# A Greasy Helix Face with Charged Edges: Edits to a Nanobody, Round by Round

The site we want to cover poses a mixed problem. Its middle is greasy, built from leucine, isoleucine and alanine side chains on helices. Around that middle sit glutamines, two glutamates and a glycine-rich loop whose exposed backbone wants hydrogen bonds. A binder has to fill the greasy part without leaving the polar edges unanswered.

The target is the PTS EIIB type-1 domain-containing protein from Gleimia, part of a family that helps bacteria take up and phosphorylate sugars. The binder is a nanobody. Every structure and outcome here is computed, not measured: a prediction model scores each interface, and an effect is the difference between scores. Residues are numbered sequentially along each chain, not by an antibody scheme.

Target sequence: MTQKALQLIAGLGGTSNLIELEPCLMRIRAHVKNPHLVNEQLIRETNPLAVVCSGNYVQIVTGPDADGVVAQMQRELI

Starting binder sequence: EVQLVESGGGLVQAGGSLRLSCVASGIEISDKQYAWYRQPPGNERDWVATILRNVKMYADSVKGRFTVSRDNAKNTLYLQMNSLEPEDTATYYCWDSQNAIWGQGTLVTVSS

The two are predicted to dock like this:
């Protein structure tokens, strides 16, 4: 889970680009500062069920491990 | 003052190699996220490679040809570029994700 979490952080533009990150059921909801730094290729390479980018918000449907992935991502942000 | 300074760009023929350097000053290179981007003439800045801790990630267009690395003793990030193609022509920038800092860029021109 650490490598997936690191790749998702990188795909969201890195730690400085993340305003808010929360799990919601099977989804990760990310609020980013600069959507141009979002790298959809990196996100898709983690094999999510879906990726939805809308403005400064990115939703990543990871499946039932979303809570665990977000917890890992939050640990890497400190 | 925190700065990133790229160097190592130049003119090279297709099939050739170059190694770009990004030297940090005012901050130490850490195990956090750093990336290389490139801006082809007249186009937007495109992602090339990222290093975060020990994980290295690449754009499909450079995978297998480019290698990103860091040398903490020299406070430097590297991008080794092999099998260069004319489509690799661009100004290359390093990016420090943690401090939200771009370098000034180094021009790479690949001729056929």
């Amino acid at each position: 889970m650490t490598q997936k979490a690191l790749q998702l952080i990188a795909g969201l533009g890195g730690t400085s680009n993340l305003i808010e990150l929360e799990p919601c059921l099977m989804r990760i909801r990310a609020h980013v500062k600069n959507p141009h730094l979002v790298n959809e290729q990196l996100i898709r390479e983690t094999n999510p069920l879906a990726v939805v980018c809308s403005g400064n918000y990115v939703q990543i449907v990871t499946g039932p491990d979303a809570d665990g992935v977000v917890a890992q991502m939050q640990r890497e942000l400190i | 003052e925190v700065q990133l300074v790229e160097s190592g760009g130049g003119l090279v023929q297709a099939g050739g190699s170059l190694r770009l350097s990004c030297v940090a000053s005012g901050i130490e290179i850490s195990d956090k996220q750093y990336a290389w981007y490139r801006q082809p003439p007249g186009n937007e800045r495109d992602w090339v490679a990222t290093i975060l801790r020990n994980v290295k990630m690449y754009a499909d267009s450079v995978k297998g040809r480019f290698t990103v690395s860091r040398d903490n003793a020299k406070n430097t990030l590297y991008l080794q570029m092999n099998s260069l193609e004319p489509e690799d022509t661009a100004t290359y920038y390093c990016w420090d994700s943690q401090n939200a800092i771009w370098g000034q860029g180094t021009l790479v021109t690949v001729s056929s």

In the starting model, binder Met57 in CDR2 covers target Gln7, Ala10 and Leu42, while Leu52 and Arg53 lie against Leu6. Arg53 also forms a salt bridge with Glu76. In CDR3, Trp95 covers Leu37. On the framework, Lys63 pairs with Glu45, though binder Asp60 brings a like charge close to that same glutamate. Each round edits the current lead, which at first is this design.

Round 1. The edit is S97Q, in CDR3. On predicted binding, S97Q vs. the current lead: advantage to the variant, which becomes the lead. Ser97 bonds to the backbone of target Thr15 and, through its own backbone, to Ser16. Gln97 instead lies against Gly13 and bonds to the backbone of Leu37. The whole pose shifts, and Asp60 loses its bond to Gln41. The longer amide side chain probably helps by reaching backbone that serine cannot.

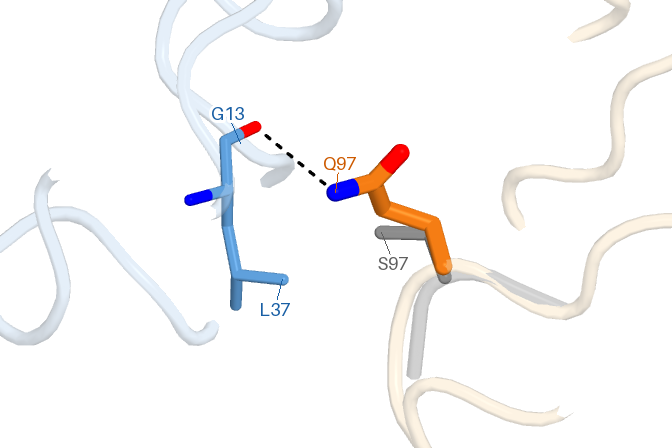
S97Q in close-up, with the old side chain gray, the new one orange and target residues Gly13 and Leu37 blue; the old binder is laid onto the new pose. Dashes in these pictures mark polar contacts in a single prediction; some don't hold up in repeat predictions, and the text doesn't count them.

Round 2. The edit is K56T, in CDR2. The binder bearing K56T is predicted to engage the target more tightly than the current lead does, so threonine is carried forward. Yet both Lys56 and Thr56 only graze target Gln3, and no other contact changes. The contacts don't explain this gain.

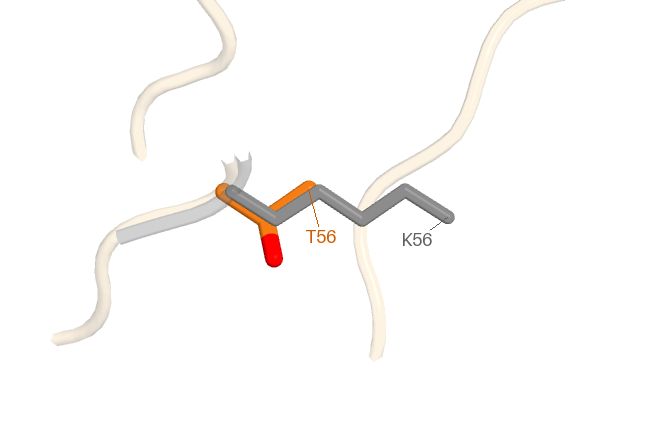
K56T in close-up, with no target residue close enough to be drawn.

Round 3. Two edits arrive together: M57Q in CDR2 + W95Y in CDR3. With M57Q + W95Y, the binder's predicted hold on the target loosens by a wide margin, and the lead stands. Before the change, Met57 covers Gln7, Ala10 and Leu42, and Trp95 covers Leu37. Afterwards the model can't place the binder with confidence, so there are no new contacts to read. A polar glutamine is probably a poor match for the greasy part of this surface, but the round can't separate the two edits.

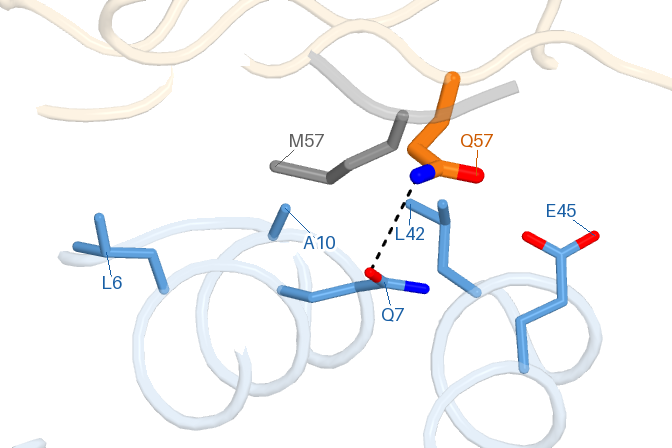
M57Q in close-up, with target residues Leu6, Gln7, Ala10, Leu42 and Glu45.

Round 4. Again a pair, both in CDR2: V55A + M57F. The interaction made by the V55A + M57F variant gains predicted strength over the current lead, and both edits are kept. Val55 touches Gln3 and Leu6; Ala55 keeps only Leu6. Phe57 gives up Ala10 but now spans Gln3, Leu6, Gln7 and Leu42. A broad aromatic ring plausibly suits this surface, though the pair shares the credit.

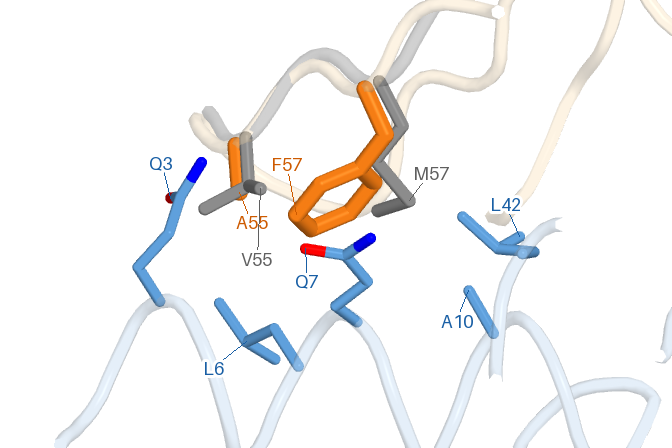
V55A and M57F in close-up, with target residues Gln3, Leu6, Gln7, Ala10 and Leu42.

Round 5. One small trim in CDR2: L52V. With L52V in place, the target is predicted to be engaged worse than by the current lead, so leucine stays. Leu52 reaches Leu6, Ile9 and Ala10, whereas Val52 keeps only Leu6. Gln97 also loses its bond to the backbone of Gly13. A new bond from binder Tyr37 to target Asn39 doesn't make up the difference. The likely reason is size: valine is too short to cover the same greasy patch.

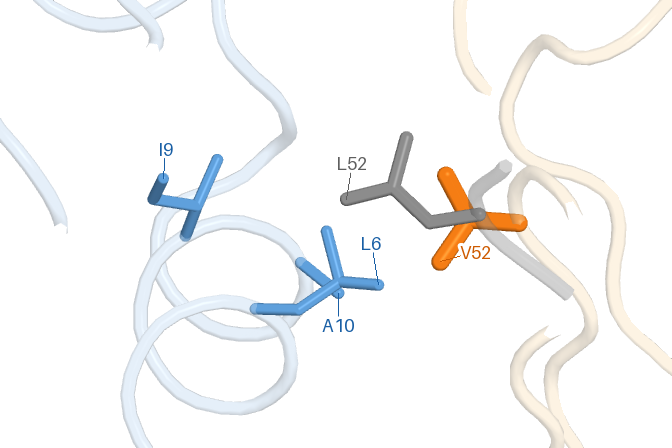
L52V in close-up, with target residues Leu6, Ile9 and Ala10.

Round 6. The edit is Q33Y, in CDR1. Modeling suggests that, upon Q33Y, the binder loses a great deal of affinity for the target; the lead is unchanged. Gln33 touches Ala10 and bonds to its backbone. Tyr33 spreads over Ala10, Gly13 and Gly14 but makes no such bond. Nearby, Trp47 lets go of Gln41 and Glu45, and Thr50 lets go of Leu42. The bulkier ring gains surface, but probably at the cost of that bond and its neighbors' contacts.

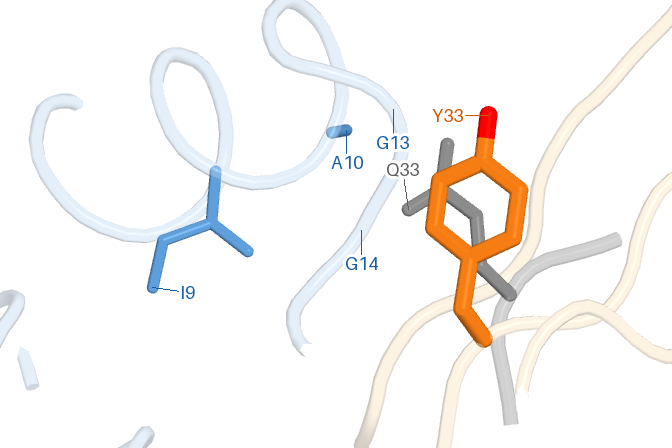
Q33Y in close-up, with target residues Ile9, Ala10, Gly13 and Gly14.

Round 7. Four edits at once: L52R + R53Y + A59S in CDR2, and W95Y in CDR3. On predicted binding, L52R + R53Y + A59S + W95Y vs. the current lead: a large advantage to the lead, which stays. Leu52 sits on Leu6, Ile9 and Ala10, Arg53 pairs with Glu76, Trp95 covers Leu37, and Ala59 has only slight contact. The variant gets no reliable placement. Arginine at 52 would probably set a charge against greasy side chains, but the blame can't be divided among the four.

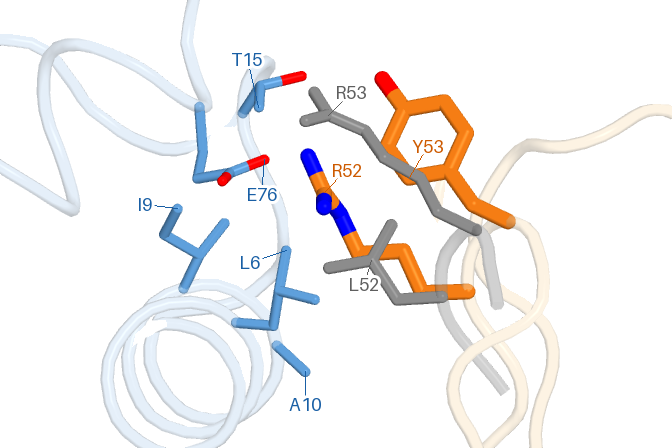
L52R and R53Y in close-up, with target residues Leu6, Ile9, Ala10, Thr15 and Glu76.

Round 8. Four more: E28S in CDR1, and Q97E + Q98A + A100R in CDR3. The binder bearing E28S + Q97E + Q98A + A100R is predicted to engage the target less tightly than the current lead does, so none is kept. Gln97 bonds to the backbone of Gly13 and Leu37; Glu97 still touches Gly13 but makes neither bond. Arg100 lies against Leu37, where Ala100 had only a faint contact. Position 28 has no steady contact either way, and position 98 merely brushes Ser16. The lost bonds may matter most, though four edits changed together.

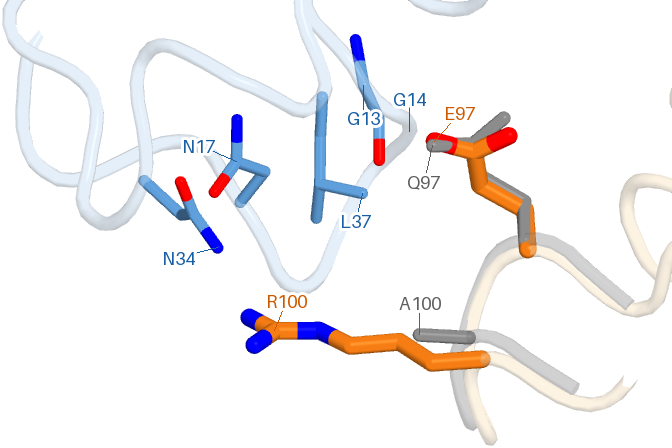
Q97E and A100R in close-up, with target residues Gly13, Gly14, Asn17, Asn34 and Leu37.

Round 9. Another four: Q33M in CDR1, with T56A + F57G + A59I in CDR2. With Q33M + T56A + F57G + A59I, the binder's predicted hold on the target loosens by a wide margin, and the lead stays. Gln33 bonds to the backbone of Ala10, Thr56 uses its own backbone to bond to Gln3, and Phe57 covers four target residues. None of this can be followed into the variant, whose position is uncertain. Glycine has no side chain to replace the phenylalanine, a likely weakness, but not an isolated one.

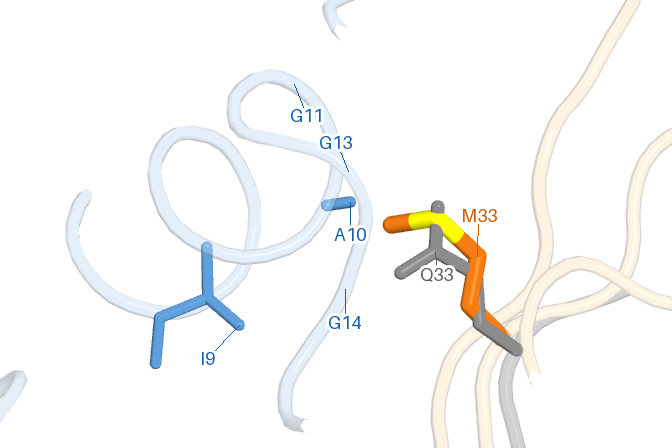
Q33M in close-up, laid onto the earlier design's pose, with target residues Ile9, Ala10, Gly11, Gly13 and Gly14.

Round 10. A single edit in CDR2: R53F. The interaction made by the R53F variant loses predicted strength against the current lead, so arginine stays. Arg53 holds Glu76 by a salt bridge and a bond to its backbone. Phe53 turns to Leu6 and Thr15 instead, while Leu52 loses Leu6. The inference is one of charge: phenylalanine gains greasy contact but can't answer the glutamate.

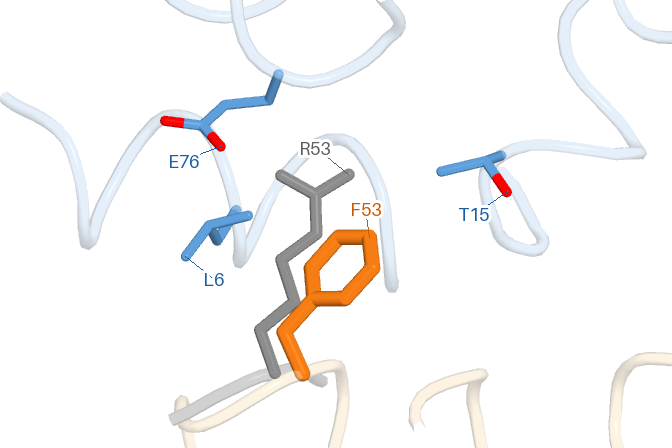
R53F in close-up, with target residues Leu6, Thr15 and Glu76.

Round 11. The edit is F57V, in CDR2, on its own. With F57V in place, the target is predicted to be engaged far worse than by the current lead, and phenylalanine stays. Val57 keeps Leu6 and Gln7 but loses Gln3 and Leu42. The pose shifts too: Gln33 leaves Ala10 for Gly14 and the backbone of Thr15, and Trp47 moves from Gln41 to Gln7. Valine is greasy, but probably too small to hold this spot.

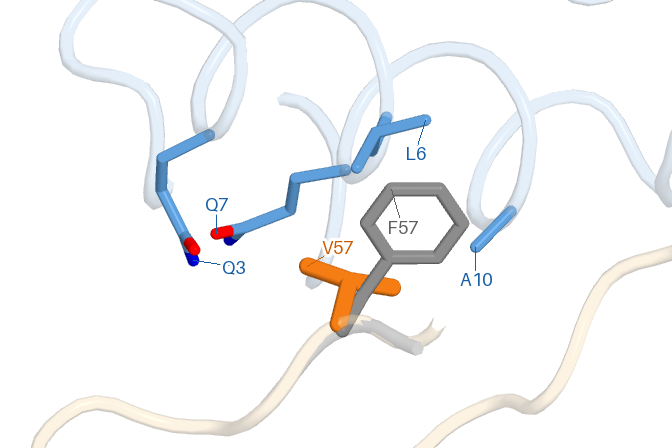
F57V in close-up, with the old binder laid onto the new pose and target residues Gln3, Leu6, Gln7 and Ala10.

Round 12. Four edits: T50K + L52Q + A59V in CDR2, and Q98R in CDR3. Modeling suggests that, upon T50K + L52Q + A59V + Q98R, the binder loses a great deal of affinity for the target; nothing is carried forward. Thr50 rests on Leu42, and Leu52 on Leu6, Ile9 and Ala10. The variant's placement is too unsure to show what replaces them. Lysine and glutamine both bring polarity to greasy neighbors, a plausible but unseparated cause.

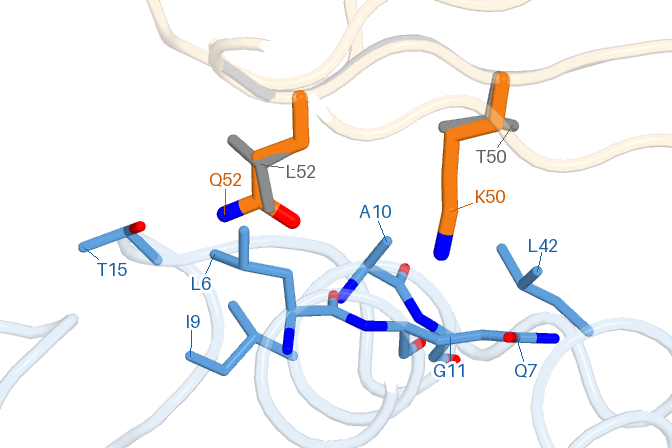
T50K and L52Q in close-up, laid onto the earlier design's pose, with target residues Leu6, Gln7, Ile9, Ala10, Gly11, Thr15 and Leu42.

Round 13. Two CDR2 edits: R53N + F57Y. On predicted binding, R53N + F57Y vs. the current lead: a large advantage to the lead, which holds its place. Arg53 is the partner of Glu76, and Phe57 covers Gln3, Leu6, Gln7 and Leu42. The model is not sure where the variant sits. Asparagine carries no charge to offer Glu76, which likely hurts; whether tyrosine's added hydroxyl also hurts can't be told from this pair.

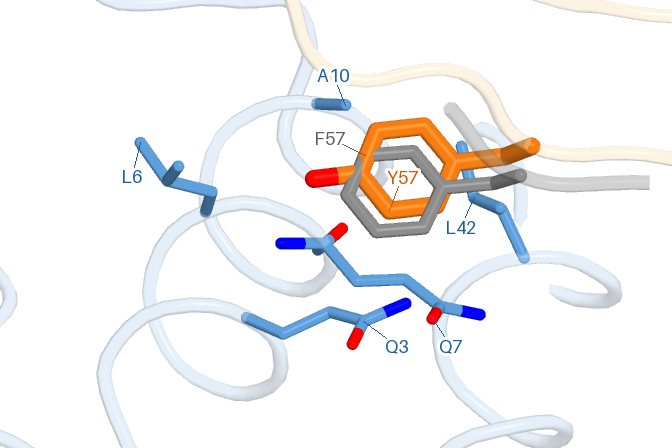
F57Y in close-up, with target residues Gln3, Leu6, Gln7, Ala10 and Leu42.

Round 14. Four edits: S30G in CDR1, A55S in CDR2, and Q98E + A100I in CDR3. The binder bearing S30G + A55S + Q98E + A100I is predicted to engage the target more tightly than the current lead does, and all four are carried forward. Ser55 trades Ala55's contact with Leu6 for a hydrogen bond to Gln3. Ile100 settles against Leu37, which Ala100 hardly reached. Position 30 has no steady contact, and position 98 still only skims Ser16. Greasy isoleucine on leucine is a likely help, but the four share the credit.

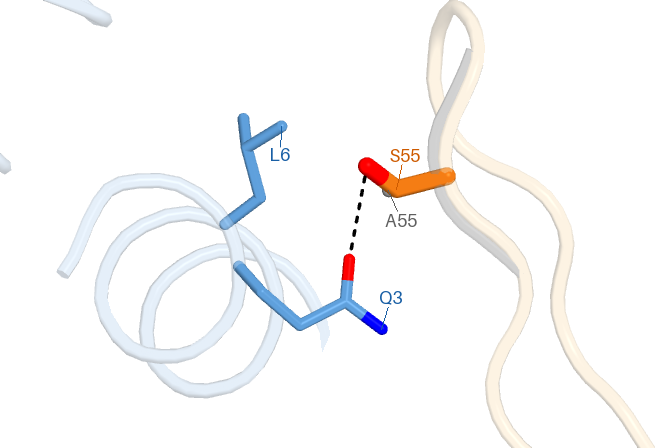
A55S in close-up, with target residues Gln3 and Leu6.

Round 15. Two CDR2 edits: T50L + R53L. With T50L + R53L, the binder's predicted hold on the target loosens by a wide margin, and the lead stays. Leu50 moves from Leu42 to Ala10, and Leu53 touches Leu6 but drops both bonds to Glu76. Around them, Trp47 loses Glu45, Leu52 loses Ala10, and Phe57 loses Leu42. The lost charge pairing is a probable factor, though not an isolated one.

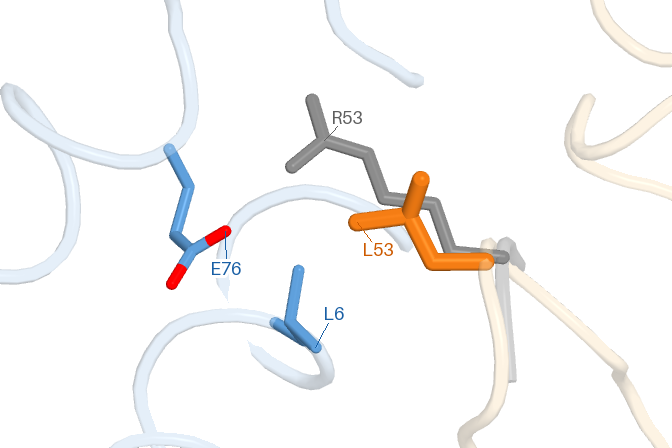
R53L in close-up, with target residues Leu6 and Glu76.

Round 16. Two more in CDR2: F57N + A59L. The interaction made by the F57N + A59L variant loses much of its predicted strength against the current lead, so neither edit is kept. Phe57 has its four-residue footprint, while Ala59 sits lightly by Gln41 and Glu45. No trustworthy arrangement emerges for the variant. Asparagine is small and polar, probably a poor stand-in for an aromatic ring, but leucine at 59 may contribute too.

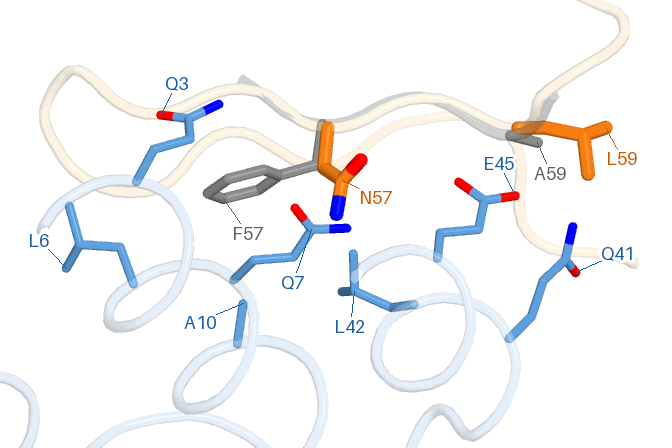
F57N and A59L in close-up, laid onto the earlier design's pose, with target residues Gln3, Leu6, Gln7, Ala10, Gln41, Leu42 and Glu45.

Round 17. The CDR2 pair is T50A + L52M. With T50A + L52M in place, the target is predicted to be engaged far worse than by the current lead, which remains. Ala50 loses Leu42 and has no steady contact. Met52 keeps Leu6 and Ala10 and even adds Ile9. Gln97 swaps the backbone of Gly13 for that of Leu37, and Trp47 loses Glu45. Alanine's smaller size may explain the gap at 50, but these modest changes don't clearly account for so large a drop.

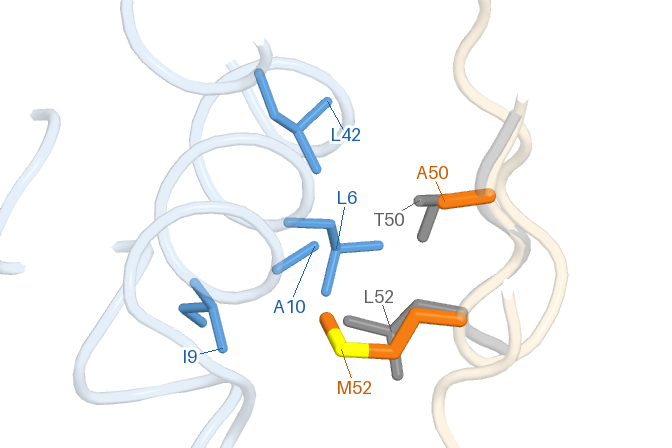
T50A and L52M in close-up, with target residues Leu6, Ile9, Ala10 and Leu42.

Round 18. One edit in CDR2 and one in CDR3: F57L + Q97P. Modeling suggests that, upon F57L + Q97P, the binder loses a great deal of affinity for the target, and the lead stands. Phe57 has its usual four partners, and Gln97 touches Gly13 and bonds to its backbone. The variant's pose is unreliable. Proline has no amide side chain to make that bond, a likely loss, but leucine at 57 changed alongside it.

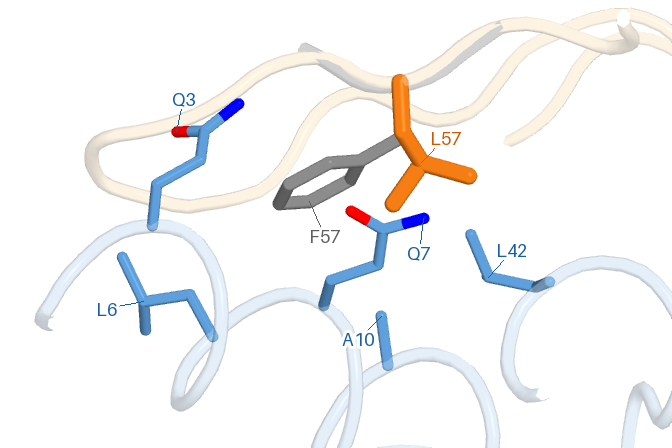
F57L in close-up, laid onto the earlier design's pose, with target residues Gln3, Leu6, Gln7, Ala10 and Leu42.

Round 19. Two CDR2 edits: T50N + F57I. On predicted binding, T50N + F57I vs. the current lead: a large advantage to the lead, which stays. Ile57 keeps Gln3, Leu6 and Gln7 but loses Leu42, and Asn50 also leaves Leu42, for Ala10. The pose shifts, and Arg53's salt bridge with Glu76 is gone. New bonds, from Tyr37 to Asn39 and from the backbone of Tyr58 to Gln3, don't compensate. Isoleucine, lacking the ring's breadth, probably covers too little, though Asn50 may share the blame.

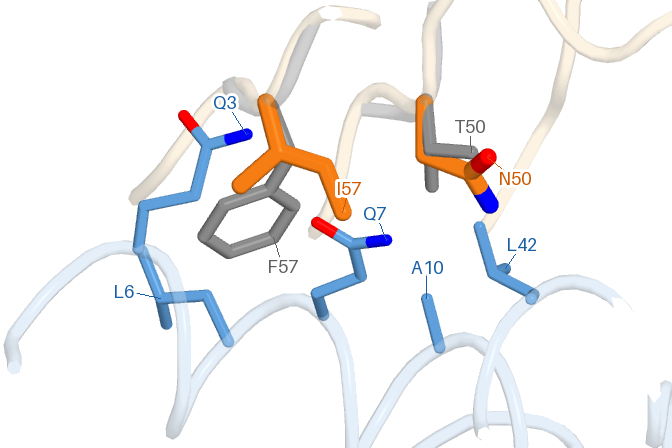
T50N and F57I in close-up, with the old binder laid onto the new pose and target residues Gln3, Leu6, Gln7, Ala10 and Leu42.

The best design overall is therefore the lead set in round 14. It carries S30G, V55S, K56T, M57F, S97Q, Q98E and A100I relative to the start, and is predicted to bind far better.

Final binder sequence: EVQLVESGGGLVQAGGSLRLSCVASGIEIGDKQYAWYRQPPGNERDWVATILRNSTFYADSVKGRFTVSRDNAKNTLYLQMNSLEPEDTATYYCWDQENIIWGQGTLVTVSS

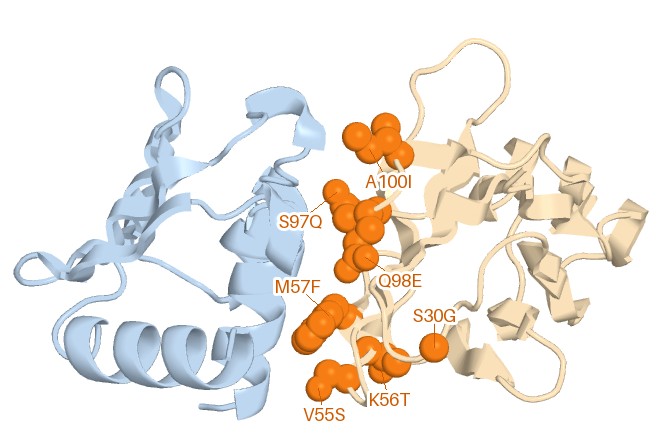
The whole final complex, with the target pale blue, the binder pale orange and the side chains that differ from the start shown as orange spheres.

So what does this target want from a binder? The predictions favor a large aromatic side chain at binder position 57, spread over Gln3, Leu6, Gln7 and Leu42. Phenylalanine is the best tried; valine alone costs a great deal, and every other replacement fails in company. Position 52 favors leucine against Leu6 and Ala10: valine is worse alone, and arginine, glutamine and methionine all appear in losing combinations.

At the edges, the predictions favor arginine at 53 to answer Glu76, since greasy contact from phenylalanine doesn't replace it. Glutamine suits 33 and 97, where a neutral polar side chain reaches the backbone of Ala10 and Gly13. Threonine at 50 is best left alone, although its replacements were never tested singly. The same doubt covers Trp95 over Leu37, and the apparent benefits of Ser55 and Ile100. Trp47 and Lys63 also touch the target, but no round tests them.

What to avoid, as far as the predictions go, is shrinking Phe57 or Leu52, putting polar or charged groups against the greasy center, and giving up the bonds at the rim for more grease.